# Mutating a minibinder against a redoxin domain-containing protein

A tyrosine sat at the centre of the binding site, on a short strand of a redoxin domain-containing protein from Bacteroidota. An 86-residue minibinder was modelled against it and mutated in rounds, each starting from the running best. None of these binders was made or assayed, so both structures and outcomes are predictions.

Target sequence: MKKIKNTILAALLLVGMSAFTLYESLEIGAKAPMTTLKMKDTNGKMISLNDVKKENGLLVMFTCNTCPFVKAWEDRYTKIQKTAADKGIGVILVNSNEGKRENDDSIEAMKKHAAEKGFTAPYVVDSDSKLANAFGAATTPHVYLFNKEFKLAYVGAIDDNYKSAGDADKHYLMDAINNMVAGKSINPSETKALGCSIKRP

Starting binder: MRTFIFHFPEDRVDVSGEVEDDGSVSIIASAGDGDEAELPSPRVSKAAARPRTPADRRELLRQVTALARSAFPAFLELLRRRRRRR

Modelled complex:
Amino acid sequence: MKKIKNTILAALLLVGMSAFTLYESLEIGAKAPMTTLKMKDTNGKMISLNDVKKENGLLVMFTCNTCPFVKAWEDRYTKIQKTAADKGIGVILVNSNEGKRENDDSIEAMKKHAAEKGFTAPYVVDSDSKLANAFGAATTPHVYLFNKEFKLAYVGAIDDNYKSAGDADKHYLMDAINNMVAGKSINPSETKALGCSIKRP
Amino acid sequence: MRTFIFHFPEDRVDVSGEVEDDGSVSIIASAGDGDEAELPSPRVSKAAARPRTPADRRELLRQVTALARSAFPAFLELLRRRRRRR
Repeated sequence: MKKIKNTILAALLLVGMSAFTLYESLEIGAKAPMTTLKMKDTNGKMISLNDVKKENGLLVMFTCNTCPFVKAWEDRYTKIQKTAADKGIGVILVNSNEGKRENDDSIEAMKKHAAEKGFTAPYVVDSDSKLANAFGAATTPHVYLFNKEFKLAYVGAIDDNYKSAGDADKHYLMDAINNMVAGKSINPSETKALGCSIKRP
Repeated sequence: MRTFIFHFPEDRVDVSGEVEDDGSVSIIASAGDGDEAELPSPRVSKAAARPRTPADRRELLRQVTALARSAFPAFLELLRRRRRRR
């Protein structure tokens, strides 16, 4: 079977079909991948998911500087960071927009953006979009909540209304955080993450 | 819901498909410079949309790969038209 799969891929390349790599979204209950990958934060420090995880888990937030959906949801980011930290959950903000790394999403622009928005969690460069690829992350904002066993407990959107925090009816991420720490089931555990496409290299 | 991302590195294009449990598919294609578009997509079969066995999962992958293979050249043609108008 391994030789057959390799032959099929090689045959596609030989007939002039464009090659691709397939990435798939993580499933609920999956262990976090790439937990030792070091990524540079806005202060030049090299950190991994392992370095940031705390006793009750890790929140990974795929984000960027200039996406309209990020800008619309961003007024909720500091409360999310504080709530997760108060509940013993590490938080890491991940910029995987390698296609915009020279300007809009440069590490210098990220540092300025983090300061302007009051980010207290590390904001890191995901070089070559490696973390986004391993997670199957498609959009920003896209949030992945891992429990104390480093298993995916919630994935999706922050809430159901990017236009207004006050008009959101369903508080997916905050409910997921509260229920996870309380040992309660998370429902829904997966929601659609509306946003801008991550710009891969 | 299941998300599939087909990354075409030579062209710096992603074709992302979101497959709903009812078989509906949303396809968004994007280029590294920020151009993107939602493309029309046929459905996948309802059985494939909720895979229960490894064979079901292989069939889902076959169907979404075919969708991505169709969407990719359509997106490249859309980009050529947009760039000529600039």

The binder's first strand paired with that tyrosine, Tyr23, and with the target's Thr21 and Ser25. Its other strands faced the target stretch from Lys192 to Pro201, while its helix reached the target's Phe20.

Round 1. With F4Y and I5A, predicted affinity fell sharply. In the binder's first strand, Tyr4 lay against the target's Leu22 and Glu24, as phenylalanine had. Ile5 had nestled among the target's Tyr23, Gly136, Ala138 and Arg200, whereas alanine kept the backbone pairing but packed only against Ala138. Lost nonpolar bulk is the likelier cause, though the mutations were not separated.

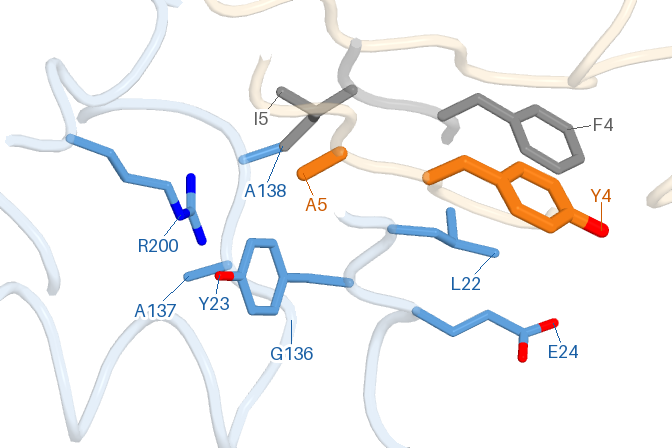
I5A and F4Y near the target's Leu22, Tyr23 and Ala138, with old side chains gray, new ones orange and target residues blue. Here and below, any dashes link polar atoms that lie close in one sampled model; the description keeps to bonds found in a majority of the models.

Round 2. S16N and L61K left predicted affinity about the same, and neither was kept. On the binder's helix, Leu61 had only grazed the target's Leu22 and Glu24; lysine packed against the first and formed a salt bridge with the second. Asn16, in strand two, stayed peripheral. The cost of taking charged groups out of water may have offset the new bridge.

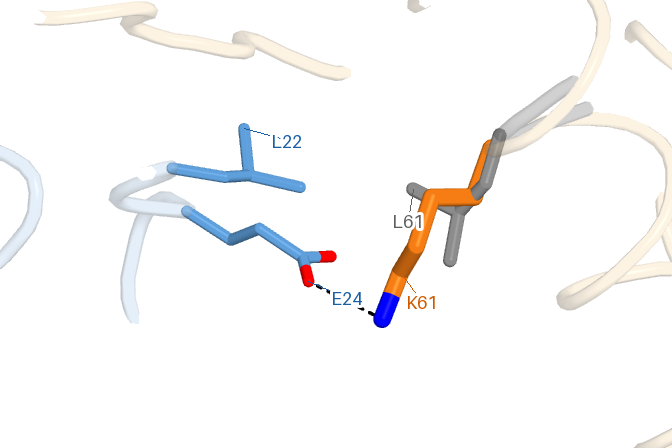
L61K beside the target's Leu22 and Glu24.

Round 3. E20S with R69L had a neutral predicted effect, so the starting design remained the running best. Ser20, in strand two, gave up a faint contact with the target's Lys192. On the helix, Leu69 still met the target's Phe20 but lost arginine's contact with Met17 and its hydrogen bond to the Ser18 backbone. Those interactions appeared dispensable.

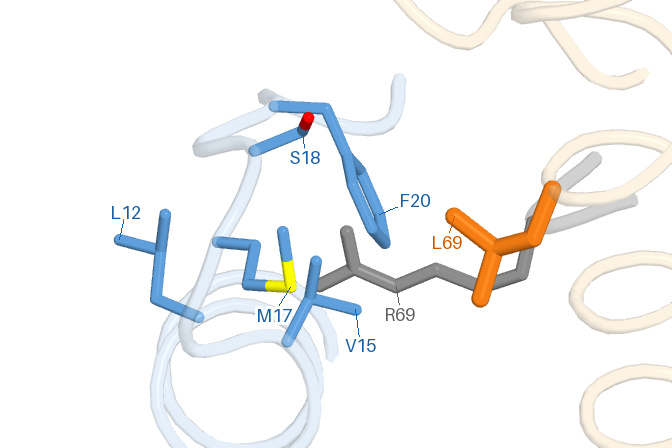
R69L with the target's Met17, Ser18 and Phe20.

Round 4. The E18T and I28P variant was a far poorer predicted binder. In strand two, Thr18 lost glutamate's salt bridge to the target's Lys192, and in strand three, Pro28 lost a light touch on the target's Ser197. The pose shifted, and helix contacts with the target's Phe20 and Ser18 disappeared. Proline lacks the backbone hydrogen that strands use to pair, so it may have distorted the sheet.

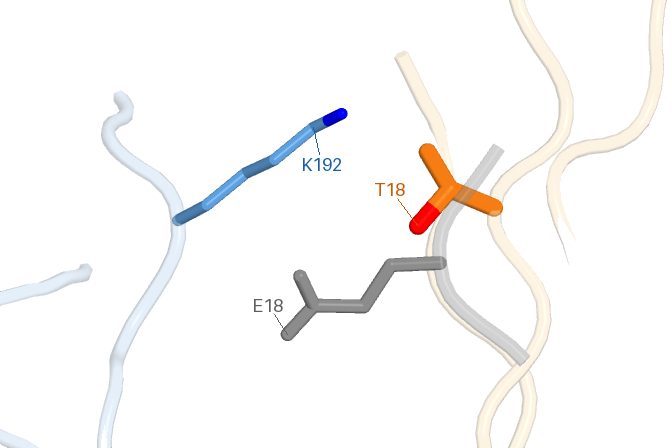
E18T next to the target's Lys192.

Round 5. Predicted affinity was lower with E20F and S30K. In strand three, Ser30 had hardly reached the target, and lysine gained a hydrogen bond to the backbone of its Gly195. The binder's new Phe20 found no lasting partner. Three contacts vanished elsewhere, including the binder's Ile5 against the target's Arg200, and these losses may have outweighed the gain.

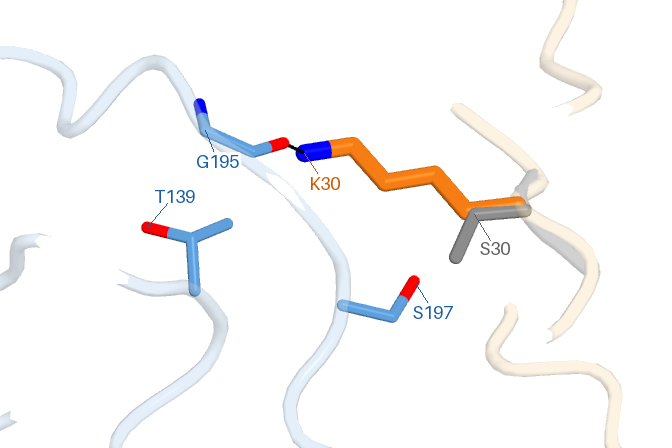
S30K near the target's Thr139, Gly195 and Ser197, with the old binder laid onto the new pose.

Round 6. A31F and E36Q had a strongly negative predicted effect. The binder's Glu36, in strand four, had made a hydrogen bond to the target's Ser197 and a salt bridge to Lys199, which Ala31 in strand three also brushed. The variant could not be placed reliably, so its contacts are unknown. Removing the charge or crowding in an aromatic ring could each be responsible.

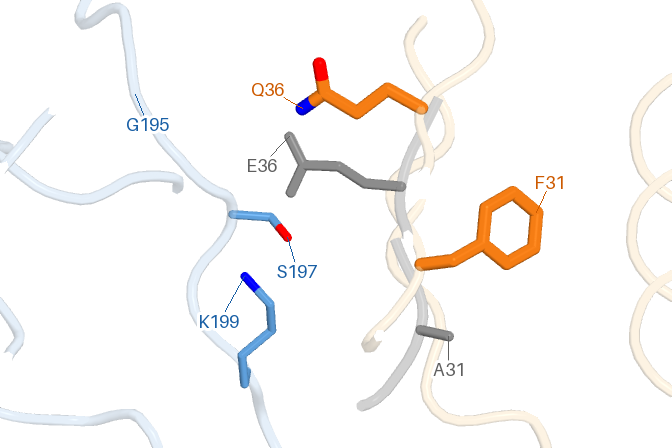
E36Q and A31F with the target's Gly195, Ser197 and Lys199.

Round 7. Combining I28P with E36G gave a design predicted to bind much more weakly. Its position on the target was again uncertain. Glycine has no side chain to offer the target's Ser197 and Lys199, and both glycine and proline tend to destabilize strands. Positions 28 and 36 had each now featured in two large losses, though never alone.

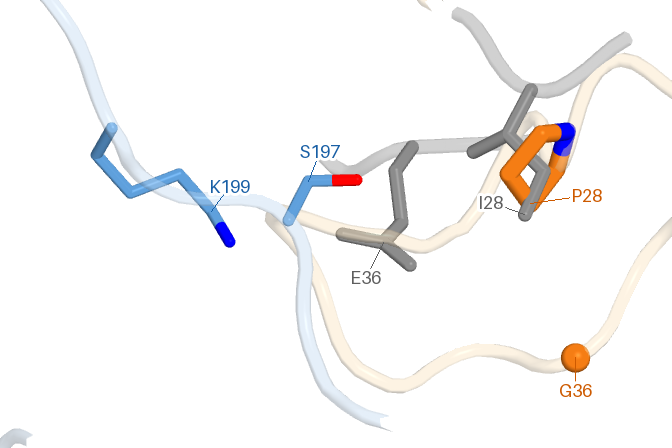
E36G and I28P near the target's Ser197 and Lys199, with the variant laid onto the earlier design's pose.

Round 8. With D11E and G32S, predicted affinity rose, and this design became the running best. Both mutations lay in binder loops. Asp11 had lacked a stable partner, but the longer glutamate hydrogen-bonded to the target's Ser18. Where Gly32 had merely skimmed the surface, serine bonded to the backbone of the target's Arg200. Either new bond may have helped.

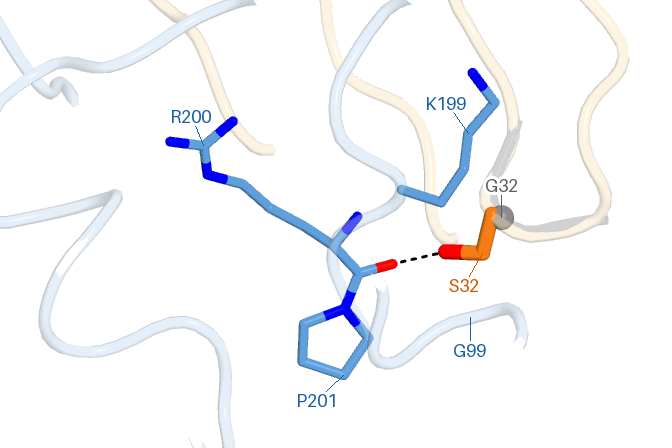
G32S among the target's Gly99, Lys199, Arg200 and Pro201.

Round 9. I5T and R69M made a poorer predicted binder. Thr5 preserved the backbone bond to the target's Tyr23 but none of isoleucine's packing. Met69 rested on the target's Val15 and Phe20, while the binder's Thr65 came away from that ring. Since position 69 had already tolerated leucine, the polar hydroxyl at position 5 is the stronger suspect.

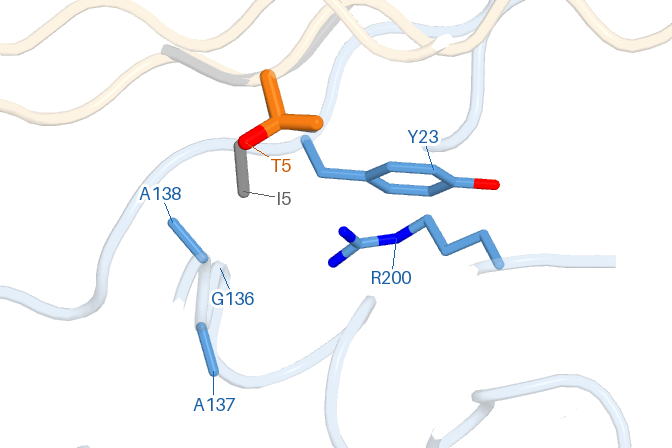
I5T with the target's Tyr23, Gly136, Ala138 and Arg200.

Round 10. The design carrying P9A and G17V was predicted to bind more tightly, and both mutations were carried forward. Like the proline before it, Ala9 only grazed the target's Ala19 from its loop, and position 17 made no consistent target contact either way. The contacts do not explain the gain. Valine favors strands far more than glycine does, so it may have steadied strand two.

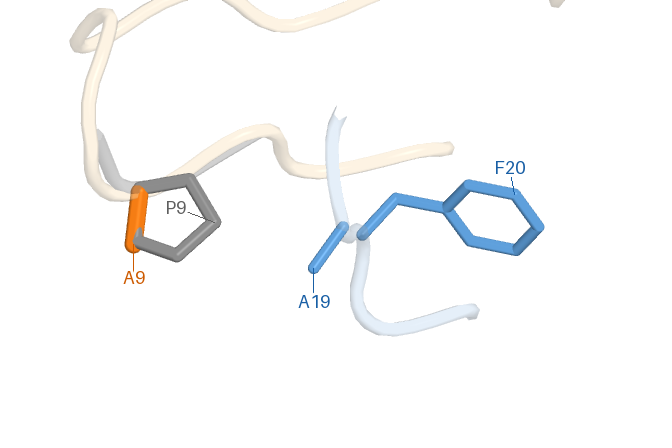
P9A beside the target's Ala19 and Phe20.

Round 11. For F6L and D14L, the predicted effect was negative. In the first strand, Leu6 still lay against the target's Phe20 and Leu22, though with less surface than phenylalanine. In the second, Leu14 touched the target's Arg200 without aspartate's salt bridge. The binder's His7 also slipped off the target's Tyr23. The missing ring, or a greasy side chain beside a charge, could explain the decline.

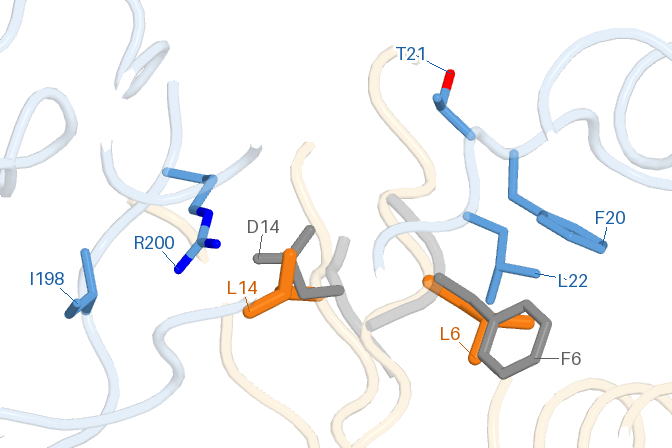
F6L and D14L with the target's Phe20, Leu22 and Arg200.

Round 12. I5V and E18T made little difference to predicted affinity and were not kept. Val5 lost the target's Gly136 and Arg200 but, unlike alanine or threonine, still packed against both Tyr23 and Ala138. A branched nonpolar side chain seemed sufficient. The salt bridge from the binder's Glu18 and the hydrogen bond from its Ser32 disappeared at no evident cost. Tolerance of E18T also pointed to proline as the problem in round 4.

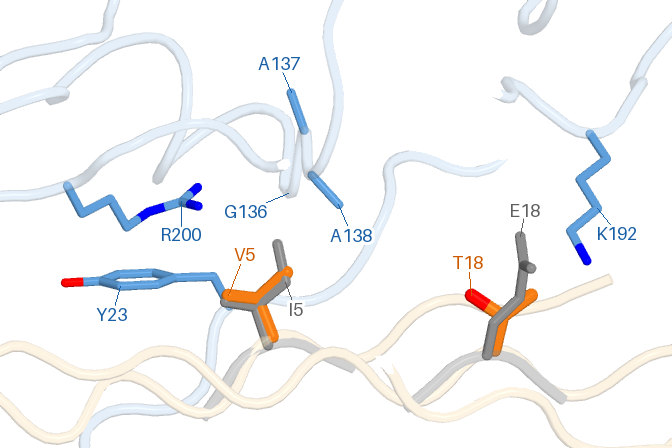
I5V and E18T with the target's Tyr23, Ala138 and Lys192.

Round 13. After A9L and G34Q, predicted affinity fell. Leu9 gained a backbone hydrogen bond with the target's Ala19, while Gln34, in strand four, lost glycine's light contacts with the target's Lys100 and Lys199. The binder's Asp33 bridged to those lysines, but its Ile5 and His7 both stopped packing against the target's Tyr23. Gains at the edges apparently could not repay a looser centre.

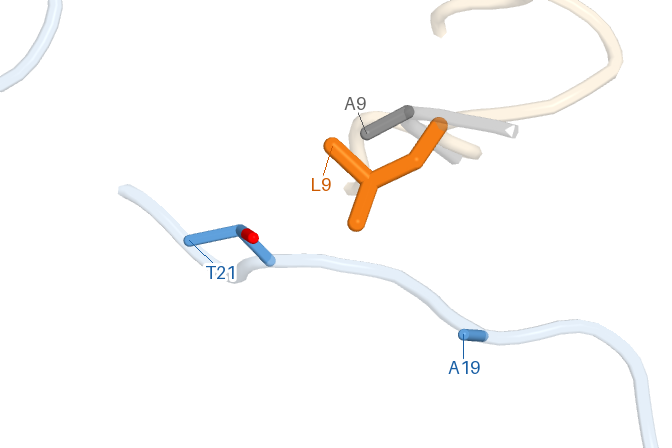
A9L near the target's Ala19 and Thr21.

Round 14. T3N together with R12N gave a much lower predicted affinity. In the first strand, Asn3 kept the backbone pairing with the target's Ser25 but lost threonine's additional hydrogen bond to it. Position 12, in strand two, stayed marginal beside the target's Pro201. The binder's Ser32 and Leu61 also lost contacts. Asparagine suits strands poorly, which may explain a drop larger than these changes suggest.

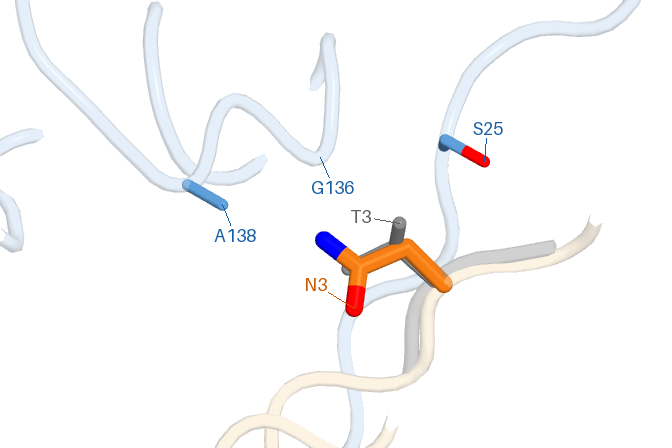
T3N with the target's Ser25, Gly136 and Ala138.

Round 15. A variant with S16L and S32G was predicted to bind more weakly. Leu16 settled against the target's Ala138, which serine had only brushed, but restoring Gly32 removed the bond to the target's Arg200 backbone. The binder's Thr3 also lost its additional bond to the target's Ser25. This fits a useful role for Ser32, although round 12 suggests its hydrogen bond is not the whole explanation.

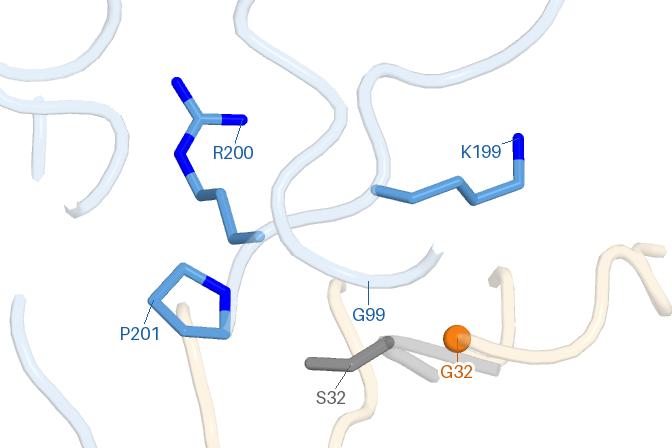
S32G among the target's Gly99, Lys199, Arg200 and Pro201.

Round 16. With F8Y and D14S, predicted affinity held roughly level, and the running best stood. In the first strand, Tyr8 covered the target's Ser18, Ala19 and Phe20, just as phenylalanine had. Ser14 gave up the salt bridge to the target's Arg200, so losing that bridge alone probably did not account for round 11.

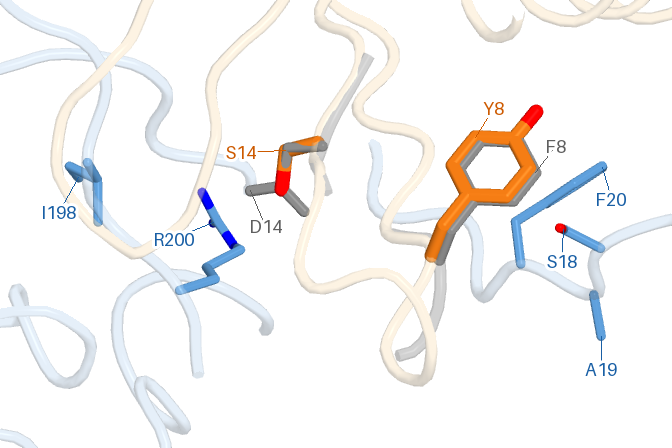
F8Y and D14S with the target's Ser18, Ala19, Phe20 and Arg200.

The best design overall came from round 10. It carried P9A, D11E, G17V and G32S, had a confidently modelled interface, and was a far better predicted binder than the starting design.

Final binder: MRTFIFHFAEERVDVSVEVEDDGSVSIIASASDGDEAELPSPRVSKAAARPRTPADRRELLRQVTALARSAFPAFLELLRRRRRRR

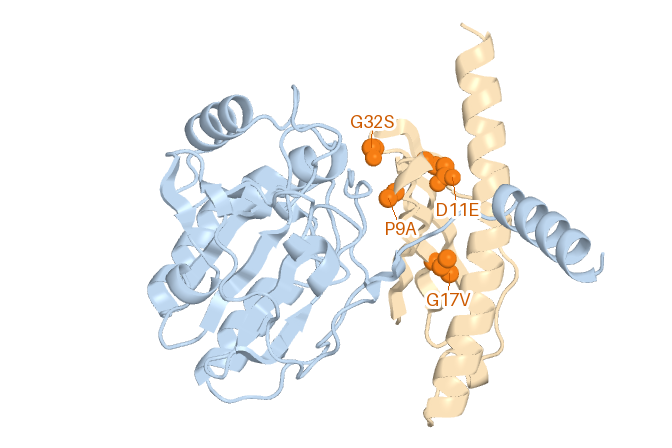
The whole final complex, with the target pale blue, the binder pale orange and side chains that differ from the start as orange spheres.

Against this target, the predictions favor a binder whose first strand pairs with the target's Thr21, Tyr23 and Ser25. That strand did best with threonine at position 3, isoleucine or valine at 5, and His7 against the target's Tyr23, while aromatic rings at 4, 6 and 8 covered the patch around the target's Phe20 and Leu22. Beyond it, they favor keeping the binder's Glu36 beside the target's Ser197 and Lys199, hydrogen-bonding Glu11 and Ser32 in the binder's loops, and a small Ala9 with a strand-forming Val17. Because mutations came in pairs, these individual preferences remain inferences.

The predictions argue against a tiny or polar side chain at binder position 5, proline at 28, asparagines at 3 and 12 together, and any peripheral contact gained at the expense of packing around the target's Tyr23.